# Designing a minibinder against leucine rich repeat containing 20

The site on leucine rich repeat containing 20, a hominoid protein, mixes greasy leucine and phenylalanine side chains with polar and charged groups along a strand and its neighboring loops. A binder has to cover nonpolar surface there while replacing the hydrogen bonds that polar groups give up when water is displaced.

Target sequence: MTTFSQLRELHLEGNFLHRLPSEVSALQHLKAIDLSRNQFQDFPEQLTALPALETINLEENEIVDVPVEKLAAMPALRSINLRFNPLNAEVRVIAPPLIKFDMLMSPEGARAPLP

Starting 65-residue minibinder: MSKDSILRITMKIIDPKDEVKSEKEIRKELEKFHGGKTVKILEKILKQHDLPDYIEITLVYEVLQ

Predicted starting complex, target first:
């Protein structure tokens, strides 16, 4: 994965994706990933293995649960955008005391604006 | 051709040696990204990034079964 080993930002928004391949966990230098406007129902946990990742955009997906403890342990993560996902109430309760970086969530029951 | 099989990806990479990646190498990496499925690149756009040594590659490509 020589071209992808030099990858710093990966933009995949609006692509009808529902999963990431396991190869994503090898992107050691990746700093930003945009997966907004896709069809993820499960959090793509490969991202938690990325040591340089600073920014995750998962706005407007179908994610219900996130691995809050793994996210909190990521060494470089500064911002995760989870607005307009149907996050469960447990995530909303456990994230504030654990997450020291920006975690964007919509109010409960909020829906993405329609086009 | 199915709309769901055509993807748009934008990659920002650091290339300090100004090494242009061949389309063959990029296609092979995309095929790995898609689980070994065959990929056909439809459009490739290269842009110089504002930061030094950054380049931006946008690909429109088809994933074949």

All structures and binding effects described here were inferred by computation, not observed.

In the starting model, the binder's first strand paired with the target backbone from Q6 to H11. On the binder's first helix, E29 met target T2, T3 and F4, while F33 lay against target F4, L12, P21 and V24. Each design was built on the current lead and compared with it.

## 1. T10V

Placing T10V in the binder's first strand was computed to be favorable. Threonine had exchanged backbone hydrogen bonds with target H11, whereas valine made a backbone hydrogen bond to target N15. The pose shifted: binder K12 took over the pairing with H11, and binder M11 settled on target L10 and L12, while binder L7 and R8 lost N15. Valine suits strands, and the benefit probably came from this new alignment. This design became the current lead.

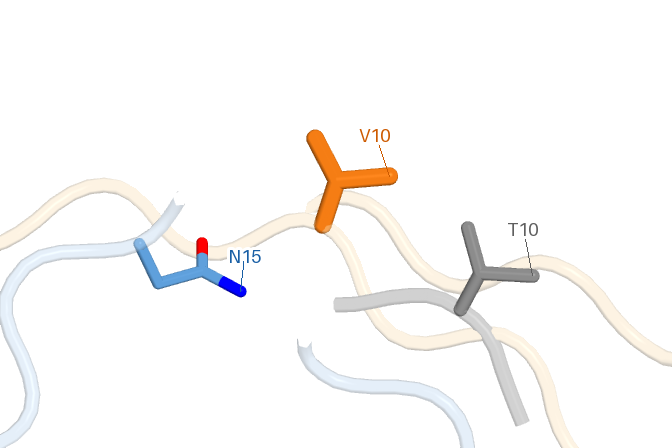
T10V near target N15, with the old binder laid onto the new pose, the old side chain gray, the new one orange and target residues blue. In every panel, a dashed line is a polar contact in that particular model; the discussion ignores those that don't recur across predictions.

## 2. I9K

I9K, on the same strand, was computed to be strongly unfavorable. Isoleucine had rested against target N15, but the lysine variant had no reliable pose. That single contact did not explain so large an effect.

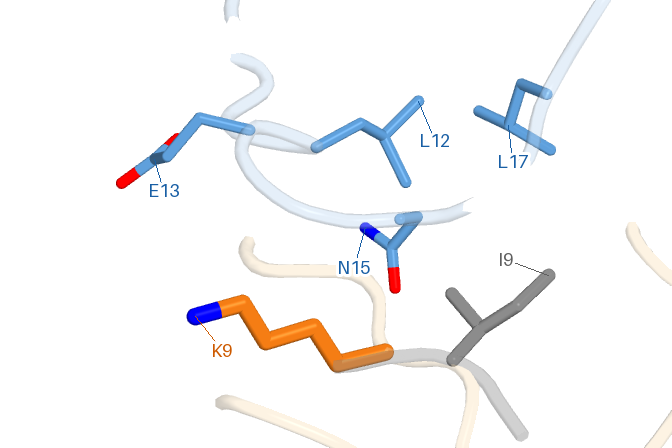
I9K overlaid on the earlier pose, with target L12, E13, N15 and L17.

## 3. F33K

The helix mutation F33K was computed to be highly unfavorable. Phenylalanine had covered target L10, L12, P21 and V24, and with lysine no binding arrangement could be assigned with confidence. Bringing a charge into this nonpolar patch probably cost too much in lost hydration.

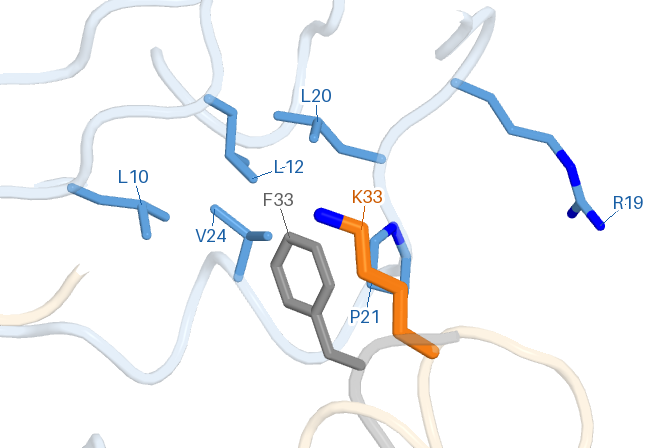
F33K overlaid on the earlier pose, among target L10, L12, L20, P21 and V24.

## 4. H34F

One position along the helix, H34F was computed to be very unfavorable. Histidine had only grazed target L17, while phenylalanine pressed on target L12 in a shifted pose. Binder I14 lost its backbone pairing with target R8, and binder D15 and P16 left target L7 and Q6, respectively. The new nonpolar contact seemed to come at the strand's expense.

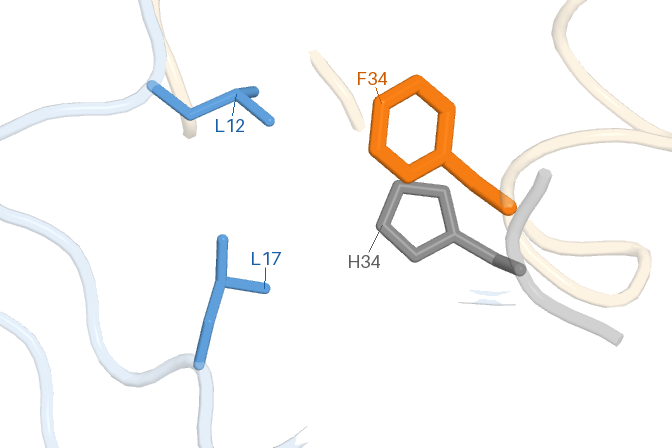
H34F beside target L12 and L17.

## 5. F33Y

For F33Y, the computed effect was sharply unfavorable. The original ring had sat on target L10, L12, P21 and V24, and adding a hydroxyl left the pose uncertain. A polar tip may have been hard to accommodate among these hydrocarbon side chains.

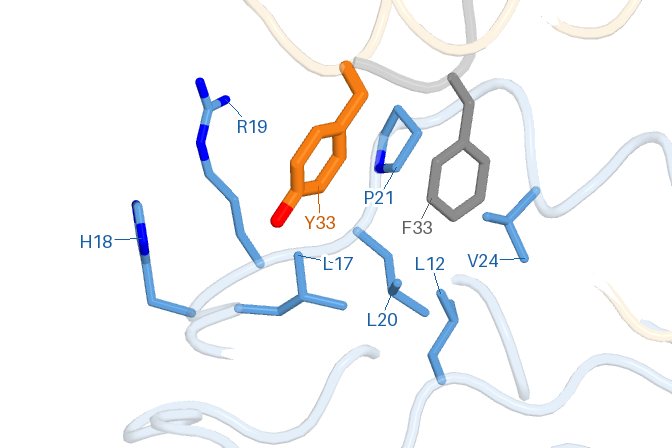
F33Y overlaid on the earlier pose, with target L12, L17, L20, P21 and V24.

## 6. I13R

Back on the strand, I13R was computed to be strongly unfavorable. Isoleucine had nestled against target F4 and L7; the arginine variant gave no dependable complex. A long, charged side chain was presumably a poor match for those nonpolar neighbors.

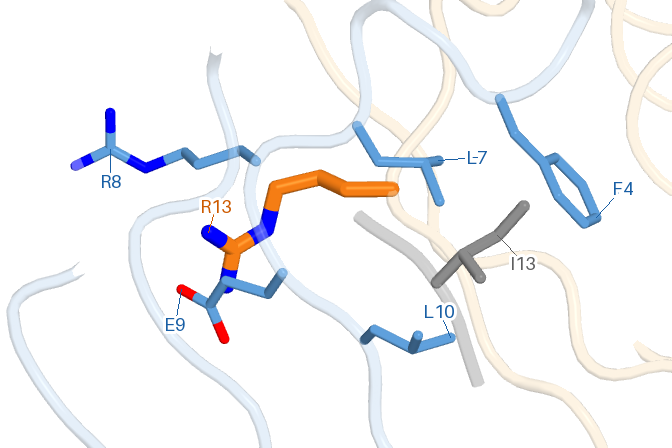
I13R overlaid on the earlier pose, near target F4, L7 and L10.

## 7. I9K and D15I

Together, the strand mutations I9K and D15I were computed to be highly favorable. Binder K9 kept isoleucine's contact with target N15 and added a hydrogen bond to its backbone. Binder I15 lay on target L7 as aspartate had, now offering leucine a nonpolar partner. Elsewhere, binder E19 reached target Q6 and binder E29 gained a hydrogen bond to target T3, while binder L30 and F33 lost target F4 and V24, respectively.

Only D15I separated this design from design 2, so it evidently made the lysine workable, perhaps by steadying the other end of the strand. D15I was never tested alone. Both mutations entered the current lead.

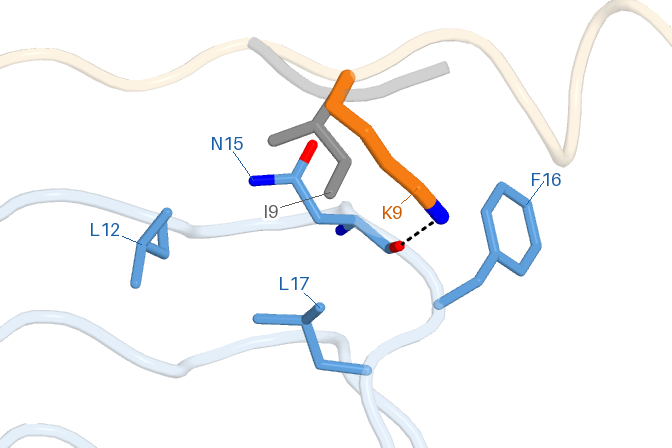
I9K with target L12, N15, F16 and L17.

## 8. P16T

P16T, at the end of the strand, was computed to be very unfavorable. Proline had leaned on target Q6, which threonine scarcely reached, and binder L51 lost contact with target R8. The rigid proline ring may have held this stretch of backbone in place.

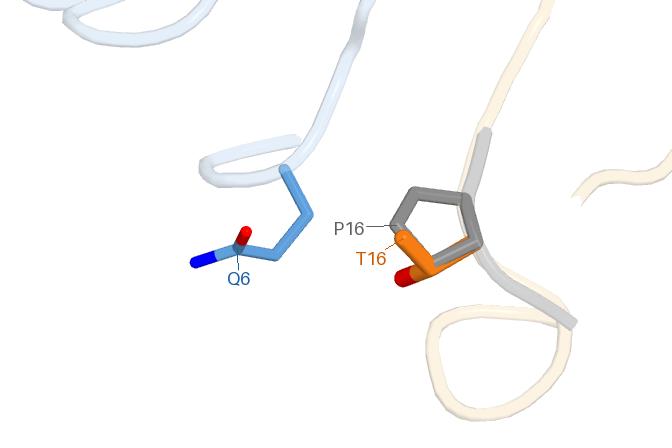
P16T next to target Q6.

## 9. M11S

Computation found the strand mutation M11S severely unfavorable. Methionine had spanned target L10 and L12, and the serine variant could not be placed with confidence. Small and polar, serine probably left these leucines poorly covered.

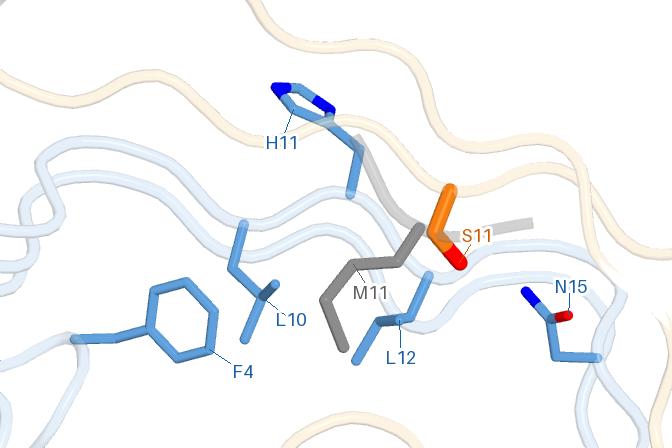
M11S near target F4, L10, H11 and L12.

## 10. K12W

At the next strand position, K12W was computed to be strongly unfavorable. Tryptophan retained lysine's backbone pairing and packing with target H11 and added a hydrogen bond to target E13, while binder I13 gained target L10. The contacts did not account for the outcome.

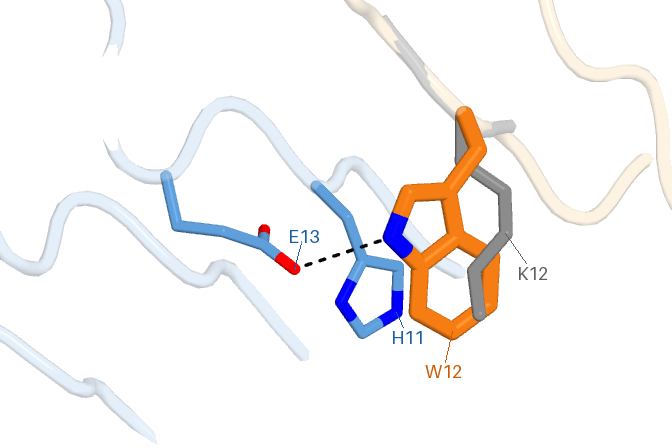
K12W with target H11 and E13.

## 11. E29L

The helix mutation E29L was computed to be favorable. Glutamate had touched target T2, T3 and F4 and hydrogen-bonded to T3, whereas leucine sat against target M1 and F4. Binder K21 and E25 also closed in on F4, and K21 bonded to the T3 backbone. Binder K9 lost its hydrogen bond to target N15, and binder I13 left F4. Nonpolar packing around the target's amino terminus apparently outweighed these losses, and E29L joined the current lead.

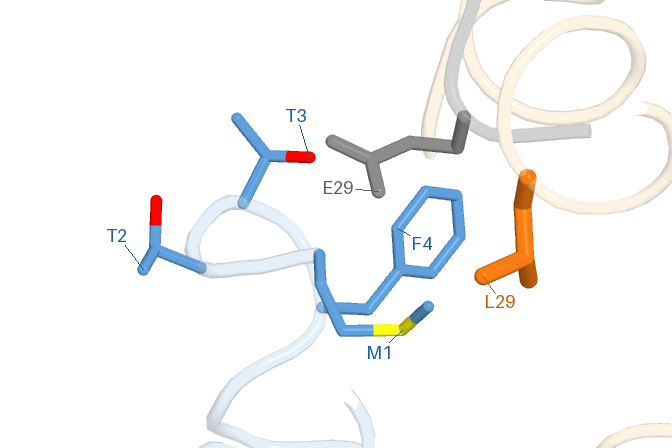
E29L with target M1, T2, T3 and F4.

## 12. M11R

Changing the strand by M11R was computed to be highly unfavorable. Methionine's packing on target L10 and L12 gave way to a model with no trustworthy pose. Arginine had the length that serine lacked, which suggested that polarity was the shared problem.

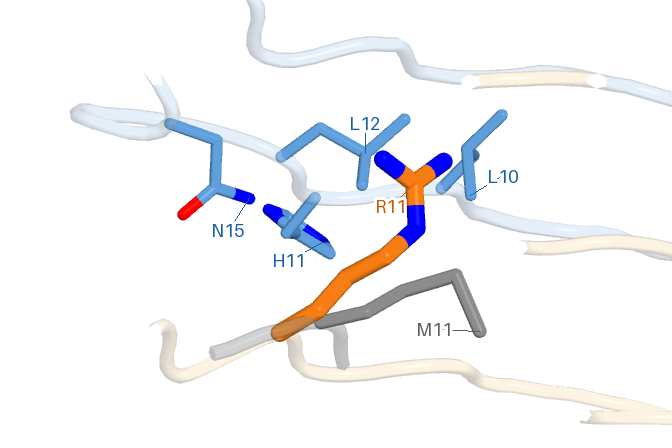
M11R overlaid on the earlier pose, with target L10, H11, L12 and N15.

## 13. E25Q

On the helix, E25Q was computed to be neutral. Both glutamate and glutamine lay against target F4, so the contact probably depended on their similar shape more than on charge. The current lead kept E25.

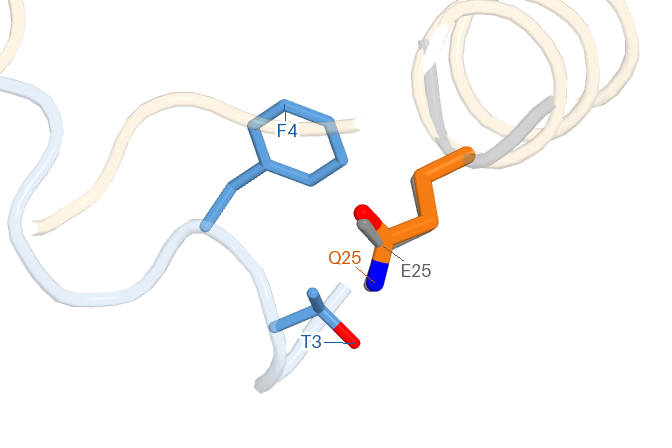
E25Q beside target T3 and F4.

## 14. L29E and F33L

Pairing the helix mutations L29E and F33L was computed to be unfavorable. Binder E29 still touched target M1 and F4, and hydrogen-bonded to target T3 and the M1 backbone. Binder L33 reached only target L12 and L17, where phenylalanine had also covered L10, L20, P21 and V24. Binder I13 regained F4, but binder K21 lost its bond to T3, E25 left F4 and K32 left P21. Either the restored charge or the smaller side chain could have contributed.

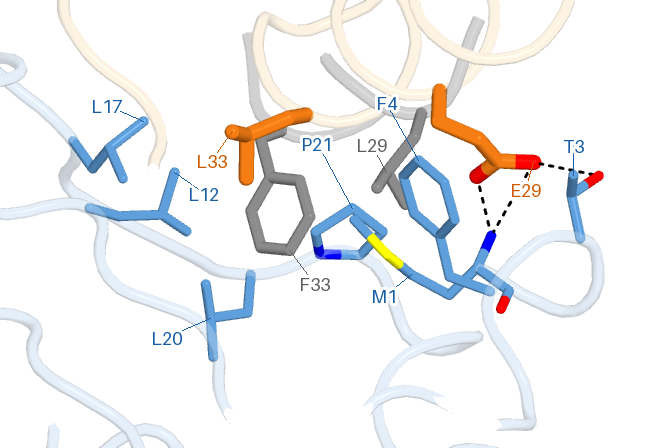
L29E and F33L with target M1, T3, F4, L12, L17, L20 and P21.

## 15. K9I

The strand reversion K9I was computed to be unfavorable. Both residues touched target N15, and the differences appeared farther away: binder L29 gained target T3, but binder K21 lost its bond to the T3 backbone, and both K21 and E25 left target F4. Read with designs 2 and 7, this suggested that lysine's value depended on the surrounding sequence.

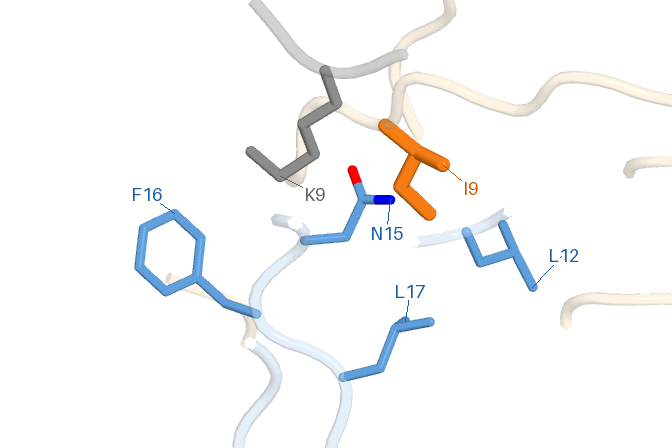
K9I with target L12, N15, F16 and L17.

## 16. K21F and L29A

K21F in a binder loop, combined with L29A on the helix, was computed to be unfavorable. Phenylalanine stayed on target T3 but lacked lysine's backbone hydrogen bond and its contact with target F4. Alanine touched T3 and F4 without reaching target M1 as leucine had. Binder K9 recovered its hydrogen bond to target N15, while binder E25 and I26 left F4 and K32 left target P21. Looser packing around F4 was a plausible cause, but neither mutation could be singled out.

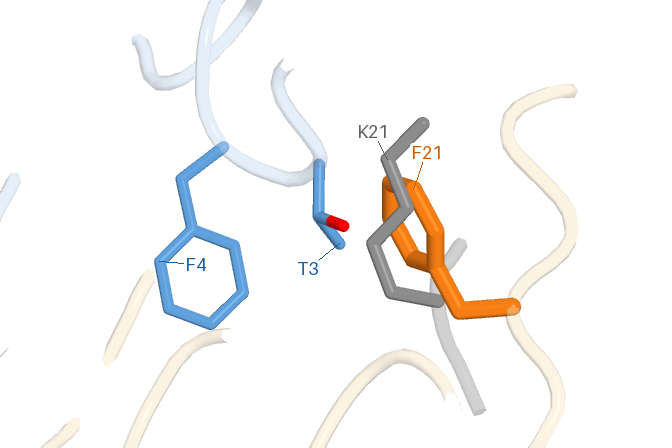
K21F near target T3 and F4.

## 17. D4E

D4E, in the binder's opening loop, was computed to make essentially no difference. Either acid rested on target F16, so the extra methylene seemed to add little. D4 was retained.

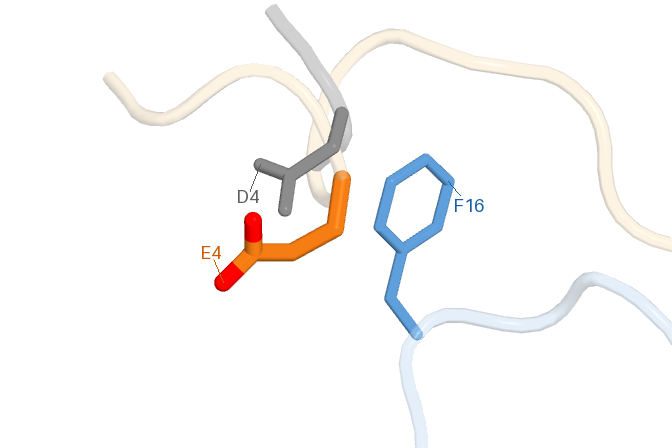
D4E against target F16.

## 18. M11V

The computed effect of the strand mutation M11V was neutral. Valine kept methionine's contact with target L12 but not with L10. Given the serine and arginine results, nonpolar character seemed to matter more than reach. M11 stayed in the current lead.

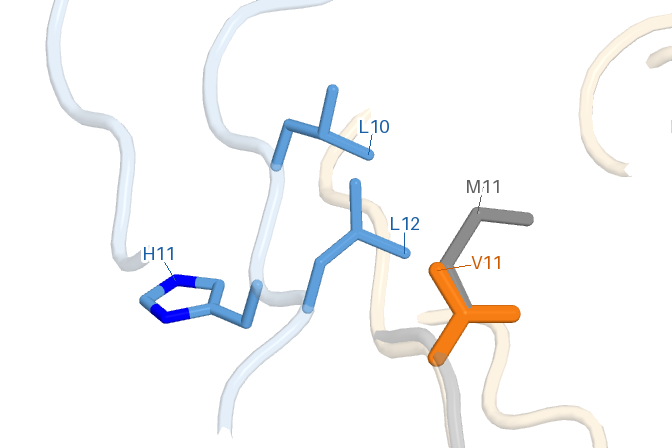
M11V with target L10, H11 and L12.

## 19. F33Y

Introduced into the current lead, F33Y was computed to be unfavorable. Tyrosine kept target L10, L12, L20, P21 and V24 but lost L17, and binder H34 gained target N15. Unlike in design 5, a pose was retained and the penalty was milder, though the hydroxyl again appeared ill suited to this patch.

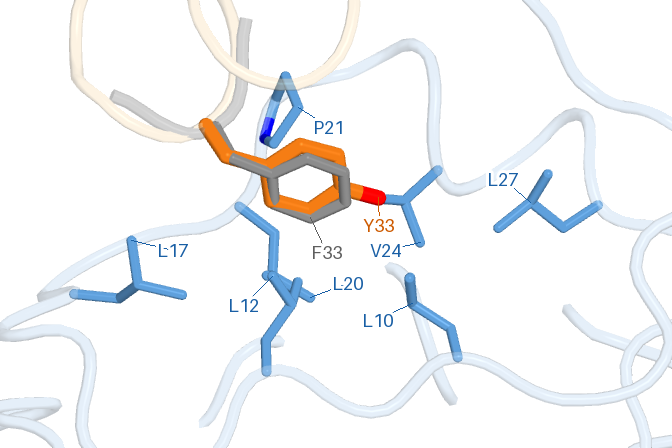
F33Y among target L10, L12, L17, L20, P21 and V24.

## The resulting design

Design 11 was the best overall, carrying I9K, T10V, D15I and E29L. It was computed to be far more favorable than the starting binder, and its interface was predicted with confidence.

Final sequence: MSKDSILRKVMKIIIPKDEVKSEKEIRKLLEKFHGGKTVKILEKILKQHDLPDYIEITLVYEVLQ

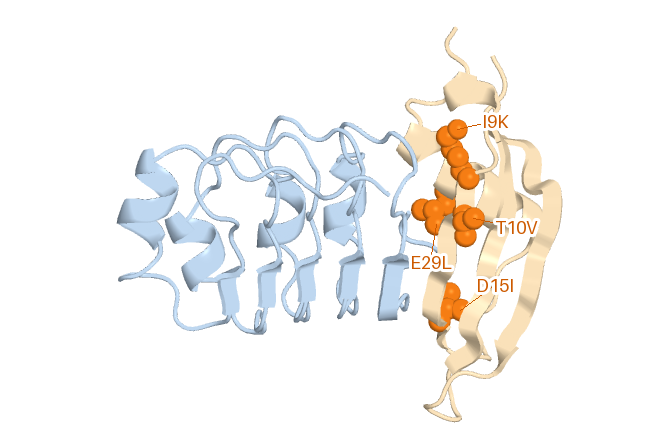
The whole final complex, with the target pale blue, the binder pale orange and side chains that differ from the start as orange spheres.

## What this target wants from a binder

The predictions favored a binder strand paired with the target backbone, with binder K12 opposite target H11 and binder I14 opposite target R8 and E9, an alignment that arrived with V10. Along that strand they favored nonpolar side chains facing leucines: methionine or valine at position 11 by target L12, and isoleucine at 13 and 15 by target L7. Lysine at 9, beside target N15, was preferred only in designs that also carried I15.

On the binder's helix, the models favored phenylalanine at 33, covering target L10, L12, L17, L20, P21 and V24, and leucine at 29 against target M1 and F4. Binder positions 4 and 25 tolerated conservative swaps.

The predictions argued against serine or arginine at binder position 11, arginine at 13, and lysine or tyrosine at 33. They also argued against trading P16 for threonine, or adding aromatic bulk with tryptophan at 12 or phenylalanine at 34, even where it made new contacts.